# Designing a nanobody against ribonuclease P protein subunit p14

The target is ribonuclease P protein subunit p14, from jawed vertebrates.

Target sequence: MPAPATTYERIVYKNPSEYHYMKVRLEFQDGGVGLNAAQFKQLLISALKELFGEVDAALPLDVLTYEEKTLSAILRICSSGLVKLWSSLTLLGSYKGKNCAFRVIQVSPFLLALSGNSRELVLN

Starting nanobody, numbered sequentially along the chain: QVQLVESGGGSVQAGGSLRLSCAASGSIRAIIAAGWYRQAPGKQRELVAAIFIDGRTKYADFVKGRFTISRDNAKNTVYLQMNSLKPEDTAVYYCKALILTSHPYTYDTQYWGQGTQVTVSS

Folding the sequences together gives this model.
């Protein structure tokens, strides 16, 4: 499914990699709700759909890892969809009536860059 | 280093107007997406409006055409024009943005402003 070429895709899509990887965490302001892996992926798709419509919500998006206790994941998105996904996660504000936000911890064309552990997170 | 600075808040009578600004400074290649949120005392933070690099906008239902989000890419600034203000609009307004810098693969590429108070009197 070809992604449409746009100004923001040309700005961001300088990297020739087919995919980008994102390390993300969903955070609730006041306690939260639990999400299993299917619900977490559906939230991502819904965020894309809400802002960019159903065609863009069908972009290849995989949840490579998911930790239910921390609501943390490593995502894979086709590089043409990176900006749309990132924008949708940045602007998400609620889930099931609860205030929340995604924290995008790392973005990289290389999965191993995301496996760097607590040193970068601590030194931040 | 990137900073977001909000301005334009203040006190106004019901029916009045305010224009909020969110200026981004530093090594900025582009503002990919930006949004305004608000939080009233004792309430949850809620999205008010969003604007994307392609010009698309999104508004919360409670805006009902009263607010307009816009951007000036030359000044790296995002605006919220608020018209027909109601006492219910009283809140701290926050800007949040996704900014493309020379280091797009570092975490914490999302930026928040410190907030600007909007108070609407009856």
């Amino acid at each position: 499914m070809p992604a449409p070429a746009t100004t923001y895709e040309r700005i961001v899509y300088k990297n020739p990699s087919e995919y980008h990887y994102m390390k993300v965490r969903l955070e609730f302001q006041d306690g939260g709700v639990g999400l299993n892996a299917a619900q977490f992926k559906q939230l991502l798709i819904s965020a894309l759909k809400e802002l960019f419509g159903e065609v863009d919500a069908a972009l290849p998006l995989d949840v490579l890892t998911y930790e239910e206790k921390t609501l943390s994941a490593i995502l894979r998105i086709c590089s043409s969809g990176l900006v749309k996904l990132w924008s949708s996660l940045t602007l998400l504000g609620s889930y099931k009536g609860k205030n929340c936000a995604f924290r995008v911890i790392q973005v990289s064309p290389f999965l191993l860059a995301l496996s760097g552990n607590s040193r970068e997170l601590v030194l931040n | 280093q990137v900073q977001l600075v909000e301005s334009g808040g203040g006190s106004v009578q019901a029916g009045g107007s305010l224009r909020l600004s969110c200026a981004a400074s530093g090594s900025i290649r582009a503002i990919i997406a930006a949004g305004w949120y608000r939080q009233a005392p004792g309430k949850q933070r809620e999205l008010v409006a969003a604007i994307f690099i392609d010009g698309r906008t999104k508004y919360a239902d409670f805006v009902k055409g009263r607010f307009t989000i816009s951007r000036d890419n030359a000044k790296n600034t995002v605006y919220l024009q608020m018209n027909s203000l109601k006492p219910e609009d009283t809140a701290v307004y926050y800007c949040k943005a996704l900014i493309l810098t020379s280091h797009p693969y570092t975490y914490d590429t999302q930026y928040w402003g410190q907030g600007t108070q909007v108070t609407v009197s009856s």

All structures and outcomes below are computed predictions, and none has been checked by experiment.

## A34S/L100R

The starting nanobody is the first reference. What happens when it receives A34S in CDR1 and L100R in CDR3?

Result: The modelled interface deteriorates, so the reference is unchanged. Binder A34 and L100 only graze target L91 and I11, respectively, and the variant cannot be placed reliably. A hydroxyl or a charge may suit these hydrophobic neighbors poorly, though either mutation could be responsible.

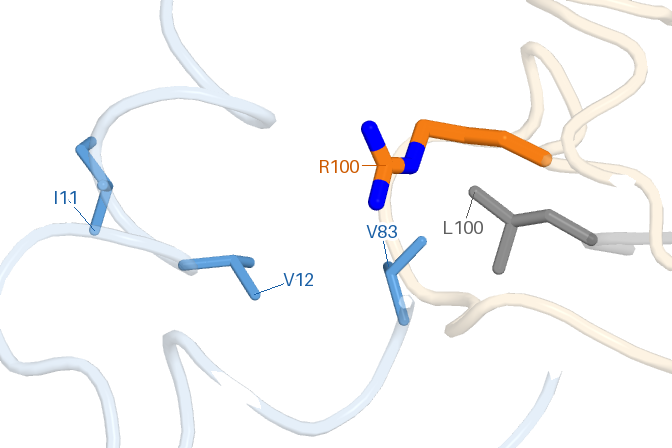
L100R beside target I11, V12 and V83, with the old side chain gray, the new one orange and target residues blue. Only one of the repeated predictions is pictured each time, with dashes for its possible hydrogen bonds; the description keeps to bonds found in a majority of the models.

## I32L/A97S

How does the nanobody fare with I32L in CDR1 and A97S in CDR3?

Result: It ranks about the same, and neither mutation is kept. Binder L32 rests against target W86, whereas I32 only brushes V83 and S87. However, binder T109 loses its contact with W86, and S97 gives up alanine's faint contact with target T90. Gains and losses may cancel.

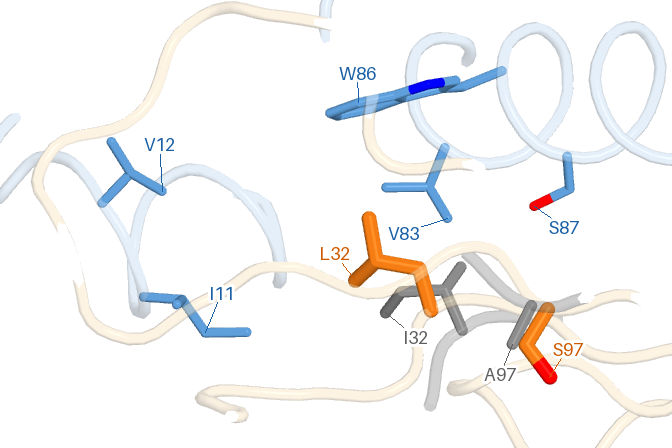
I32L/A97S with target I11, V12, V83, W86 and S87.

## L98Y/Y105E

What is the effect of L98Y and Y105E, both in CDR3?

Result: The pair is computed to be unfavorable and is dropped. In the reference, binder L98 nestles against target W86 and T90, while binder Y105 lies on target S108 and P109. The variant has no dependable placement. Added bulk at 98 or the replacement of a ring by a charge at 105 could be the cause.

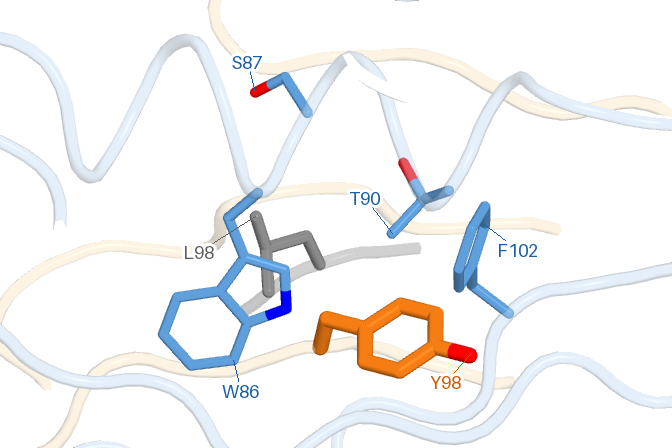
L98Y with target W86, S87, T90 and F102.

## L98Y

What does L98Y do on its own?

Result: This variant also ranks worse than the reference and is discarded. Even with binder Y105 intact, its position on the target is uncertain. Leucine's branched side chain probably fits beside target W86 and T90 in a way that the longer, rigid tyrosine cannot. The separate effect of Y105E remains unknown.

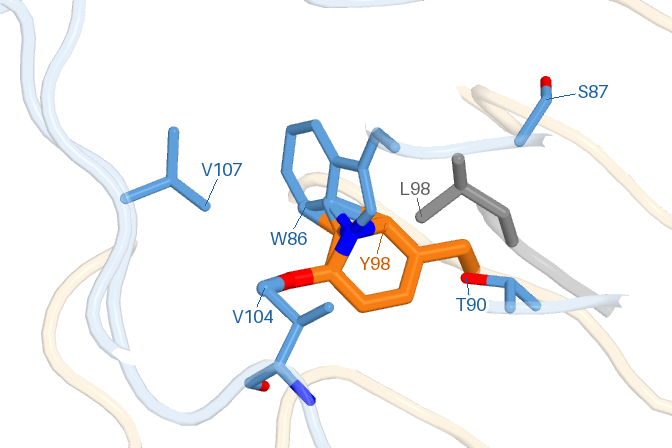
L98Y with target W86, S87, T90, V104 and V107.

## K58N/Y107W

How does the interface respond to K58N in CDR2 with Y107W in CDR3?

Result: The modelled interface improves, and this variant becomes the reference. Binder N58 keeps lysine's contact with target L51 but gives up the salt bridge to E50. Binder Y107 only skims target V104 and I105, whereas W107 settles against W86. The new aromatic contact may outweigh the lost charge pair, but neither mutation is tested alone.

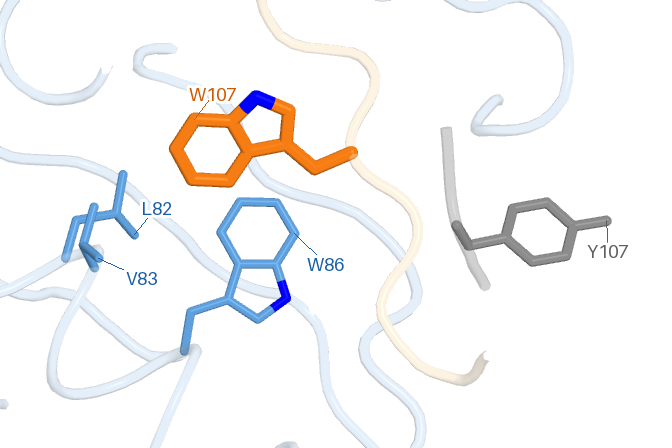
Y107W with target L82, V83 and W86, the old binder overlaid on the new pose.

## R29W/T109H

What follows from R29W in CDR1 and T109H in CDR3?

Result: The ranking hardly moves, and the reference stays. Neither side chain at binder position 29 engages the target steadily, and H109 meets target W86 as T109 does. Binder L100 gains contact with W86, and binder Y105 with target V107 and S108, while binder R45 loses a backbone hydrogen bond to target N99. These shifts bring no clear net benefit.

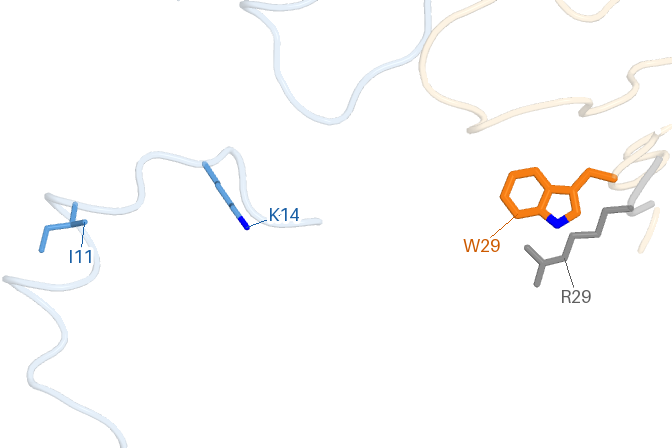
R29W with target I11 and K14.

## F52V/A97Q

How does a variant with F52V in CDR2 and A97Q in CDR3 rank?

Result: It ranks worse and is set aside. Binder F52 spans target L51, F52, S87 and L91, a largely hydrophobic patch that valine is probably too short to cover. Binder A97 only grazes target T90, and glutamine may crowd its surroundings. Without a reliable model of the complex, both explanations remain open.

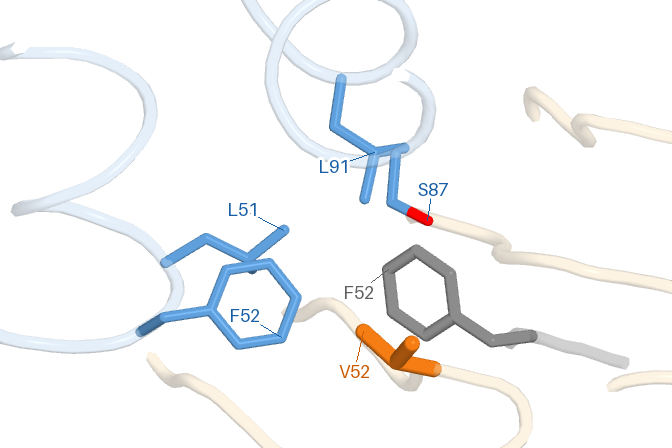
Binder F52V with target L51, F52, S87 and L91.

## I53V/L98P

What comes of I53V in CDR2 together with L98P in CDR3?

Result: The modelled interface deteriorates sharply, and the reference stands. Binder I53 has no persistent target contact in the reference, but L98 sits against target W86 and T90. Proline shortens that reach and constrains the backbone, making it the likelier cause, although the variant cannot be placed well enough to check.

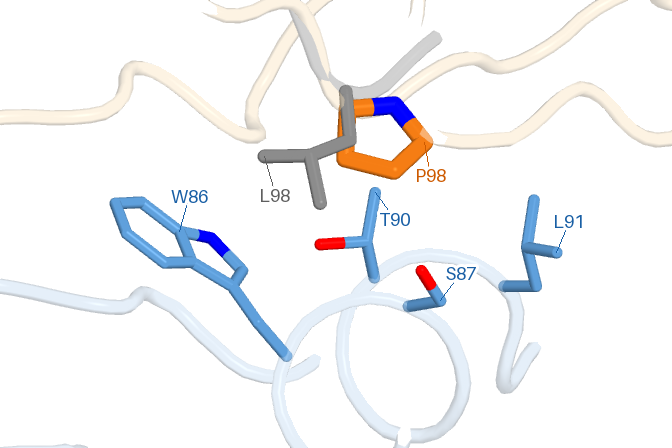
L98P with target W86, S87, T90 and L91.

## I28V

What does I28V in CDR1 change?

Result: The mutation is computed to be roughly neutral and is not carried forward. Neither isoleucine nor valine makes a lasting contact with the target here, which plausibly explains why removing one carbon matters so little.

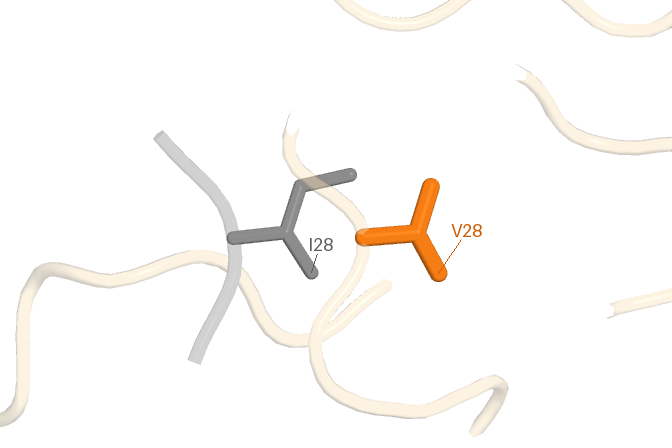
I28V, with no target residue near enough to be drawn.

## A30I/I32L

What happens when A30I and I32L are combined in CDR1?

Result: The pair is expected to help and gives the new reference. Binder position 30 still has no steady partner, while position 32 shifts its light contacts from target V83 and S87 to W86 and S87. Binder L100 gains contact with W86, and binder R45 loses its backbone hydrogen bond to target N99.

These contacts do not fully explain the gain, since the last two changes also accompany the neutral R29W/T109H. I32L is likewise neutral when paired with A97S, so the credit stays with the combination.

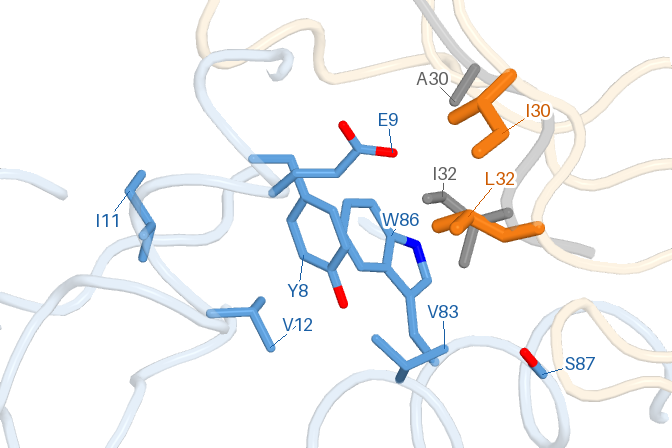
A30I/I32L with target Y8, E9, I11, V12, V83, W86 and S87.

## A33F/F52V

How do A33F in CDR1 and F52V in CDR2 affect the design?

Result: They are computed to be strongly unfavorable, and neither is kept. Binder A33 sits directly against target S87, where a phenyl ring may not fit. F52V again removes the ring covering target L51, F52, S87 and L91. The variant's placement is uncertain, so crowding at one site and a gap at the other are only inferences.

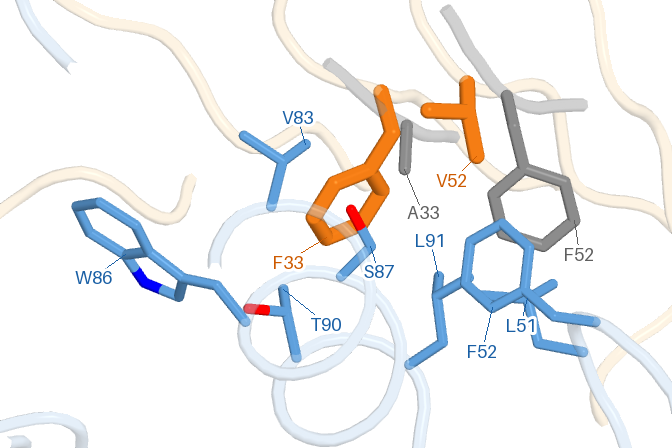
Binder A33F/F52V with target L51, F52, W86, S87 and L91 among the residues drawn.

## I30W/L98M

Where does a variant with I30W in CDR1 and L98M in CDR3 rank?

Result: It ranks far worse than the reference, which is retained. No trustworthy arrangement of the complex emerges. Methionine is hydrophobic, but its flexible, unbranched chain may not reproduce leucine's fit against target W86 and T90. Binder I30 has no steady target contact, yet a bulky tryptophan there could disturb CDR1.

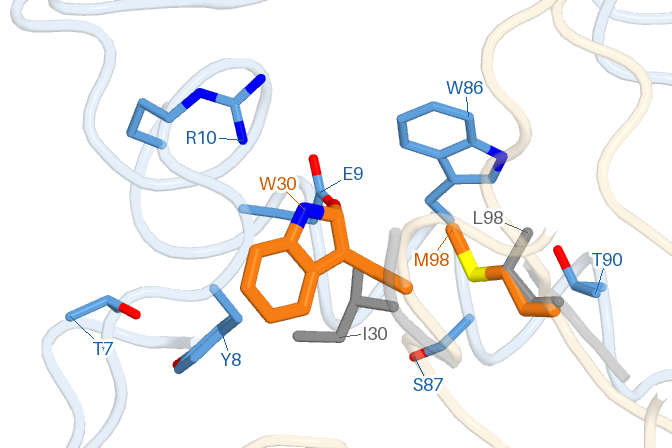
I30W/L98M with target T7, Y8, E9, R10, W86, S87 and T90.

## N58Y/K96Y

What is the outcome of N58Y in CDR2 plus K96Y in CDR3?

Result: These mutations are expected to hurt considerably and are dropped. In the current reference, binder N58 hydrogen-bonds to the backbone of target E50 and touches L51. Binder K96 lies along target T90 and hydrogen-bonds to its backbone. The variant cannot be positioned reliably; tyrosine rings may be unable to match the geometry of these bonds.

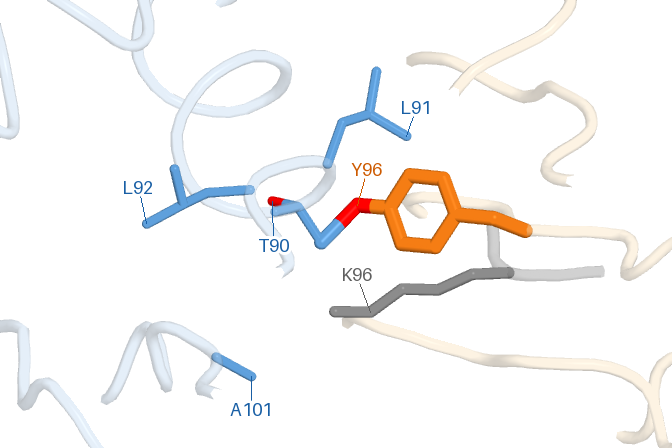
K96Y with target T90, L91, L92 and A101.

## F52L/L98Q

How does the design respond to F52L in CDR2 and L98Q in CDR3?

Result: The modelled interface deteriorates greatly, leaving the reference in place. Leucine offers less surface than phenylalanine to target L51, F52, S87 and L91, and glutamine puts a polar amide where binder L98 meets target W86 and T90. Either could weaken the hydrophobic fit, though the new contacts cannot be predicted with confidence.

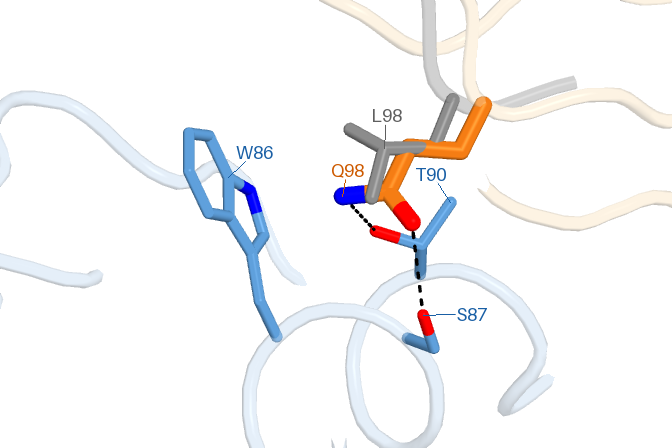
L98Q with target W86, S87 and T90.

## A97T/D108T

What do A97T and D108T in CDR3 do together?

Result: The variant ranks far worse and is not kept. Binder D108 forms a salt bridge with target R103, which neutral threonine cannot maintain. A97T adds a branched side chain where alanine only brushes target T90. The lost charge pair is a plausible cause, but it is not isolated, and the variant's pose is unresolved.

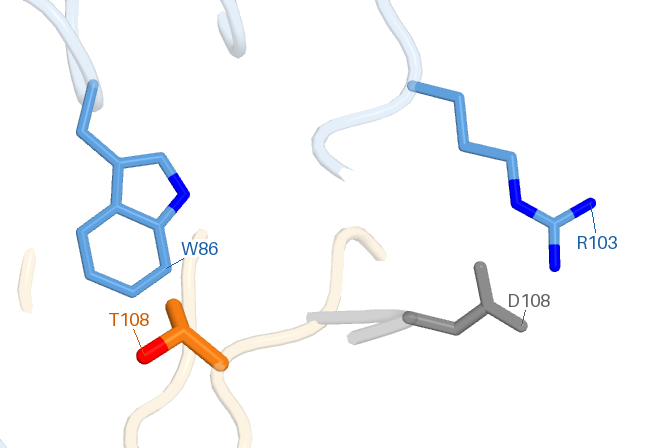
D108T with target W86 and R103, the variant overlaid on the earlier design's pose.

## I30P/A50L

What is predicted for I30P in CDR1 with A50L in CDR2?

Result: The combination is computed to be highly unfavorable and is discarded. Binder A50 lightly touches target L91, and leucine may overfill that space. Binder I30 lacks a steady partner, but proline could reshape its loop. The variant yields no reliable placement that might distinguish these ideas.

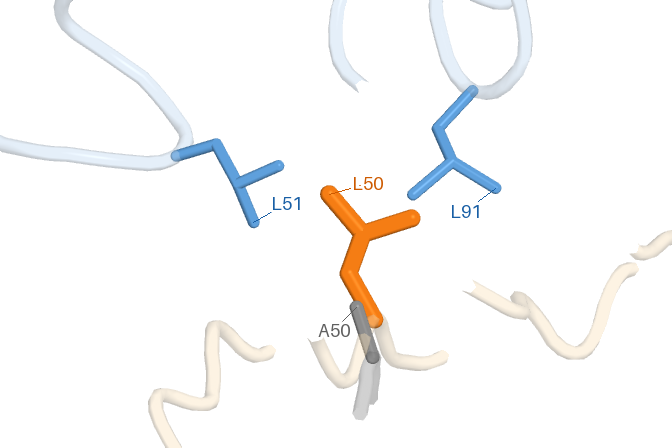
A50L with target L51 and L91.

## W107G/T109N

How does the nanobody fare with W107G and T109N in CDR3?

Result: The modelled interface improves, and both mutations enter the reference. Binder W107, which by now rests on target I105 and Q106, gives way to a glycine that only skims V104. Binder N109 touches target W86 more lightly than T109 does, while binder D108 gains close contact with target R103.

The lighter contacts at the mutated sites do not explain the gain. Glycine may let the loop settle more comfortably, though its effect cannot be separated from that of T109N.

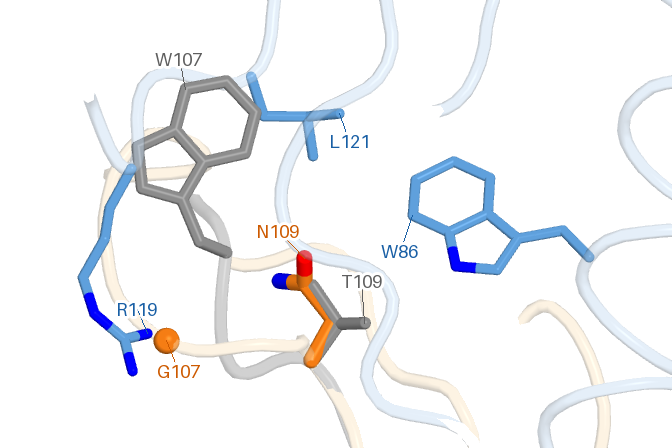
W107G/T109N with target W86, R119 and L121, the old binder overlaid on the new pose.

## A34T

What is the effect of A34T in CDR1?

Result: This variant ranks better and becomes the reference. Binder A34 grazes target L91, whereas T34 has no steady target contact, so direct contacts do not account for the benefit. Threonine's branched side chain may support neighboring residues within the nanobody. Serine at this position appears only in the unfavorable A34S/L100R, where its own effect is unknown.

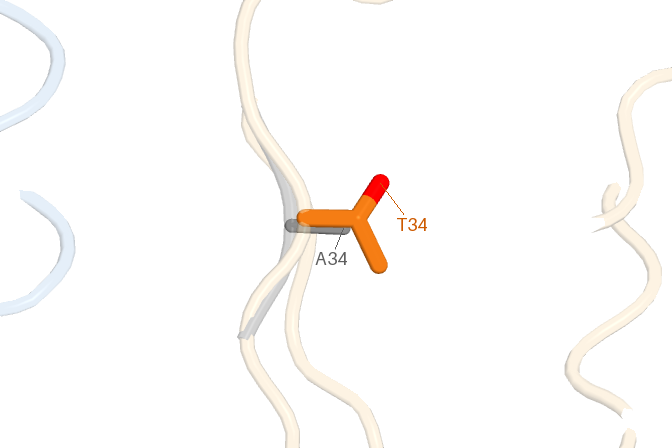
A34T, with no target residue near enough to be drawn.

## The final design and what this target wants

The best design carries A30I/I32L/A34T/K58N/Y107G/T109N relative to the start. It ranks far better than the starting nanobody, and its interface is predicted with confidence.

Final sequence: QVQLVESGGGSVQAGGSLRLSCAASGSIRIILATGWYRQAPGKQRELVAAIFIDGRTNYADFVKGRFTISRDNAKNTVYLQMNSLKPEDTAVYYCKALILTSHPYTGDNQYWGQGTQVTVSS

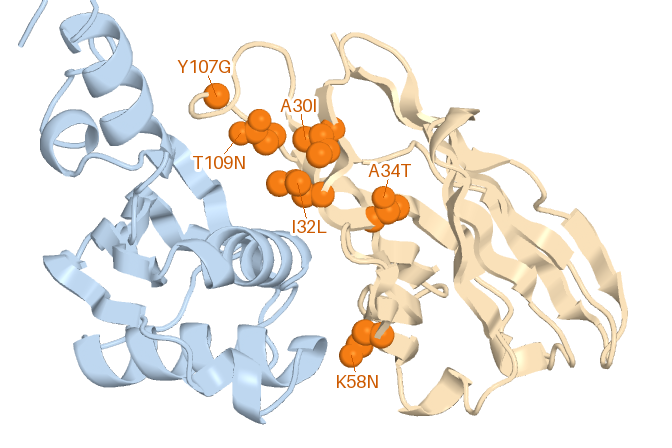
The whole final complex, with the target pale blue, the binder pale orange and side chains that differ from the start as orange spheres.

The predictions favor a well-fitted hydrophobic center against the target's helices. Binder F52 supplies an aromatic ring for target L51, F52, S87 and L91, while the small binder A33 sits against S87. Binder leucines 32, 98 and 100 gather around target W86, with L98 also reaching T90.

Around this center, the favored design uses polar side chains to engage the target's backbone. Binder Y37 hydrogen-bonds to target L91, Q44 to G97, R56 to F52, N58 to E50 and L51, K96 to T90, and Q110 to F102. Binder Y105 pairs backbone to backbone with target V107. Binder R56 also forms a salt bridge with target D56, although it lies near the like charge of target K84. An acidic residue at binder position 108 appears worth keeping, and the predictions also favor threonine at 34 and the G107/N109 pair, despite their few direct contacts.

The models argue against replacing binder L98, shrinking F52, or adding bulk at 33, 50, 58 and 96. Among these warnings, only L98Y rests on a single mutation; the others come from pairs and are less certain.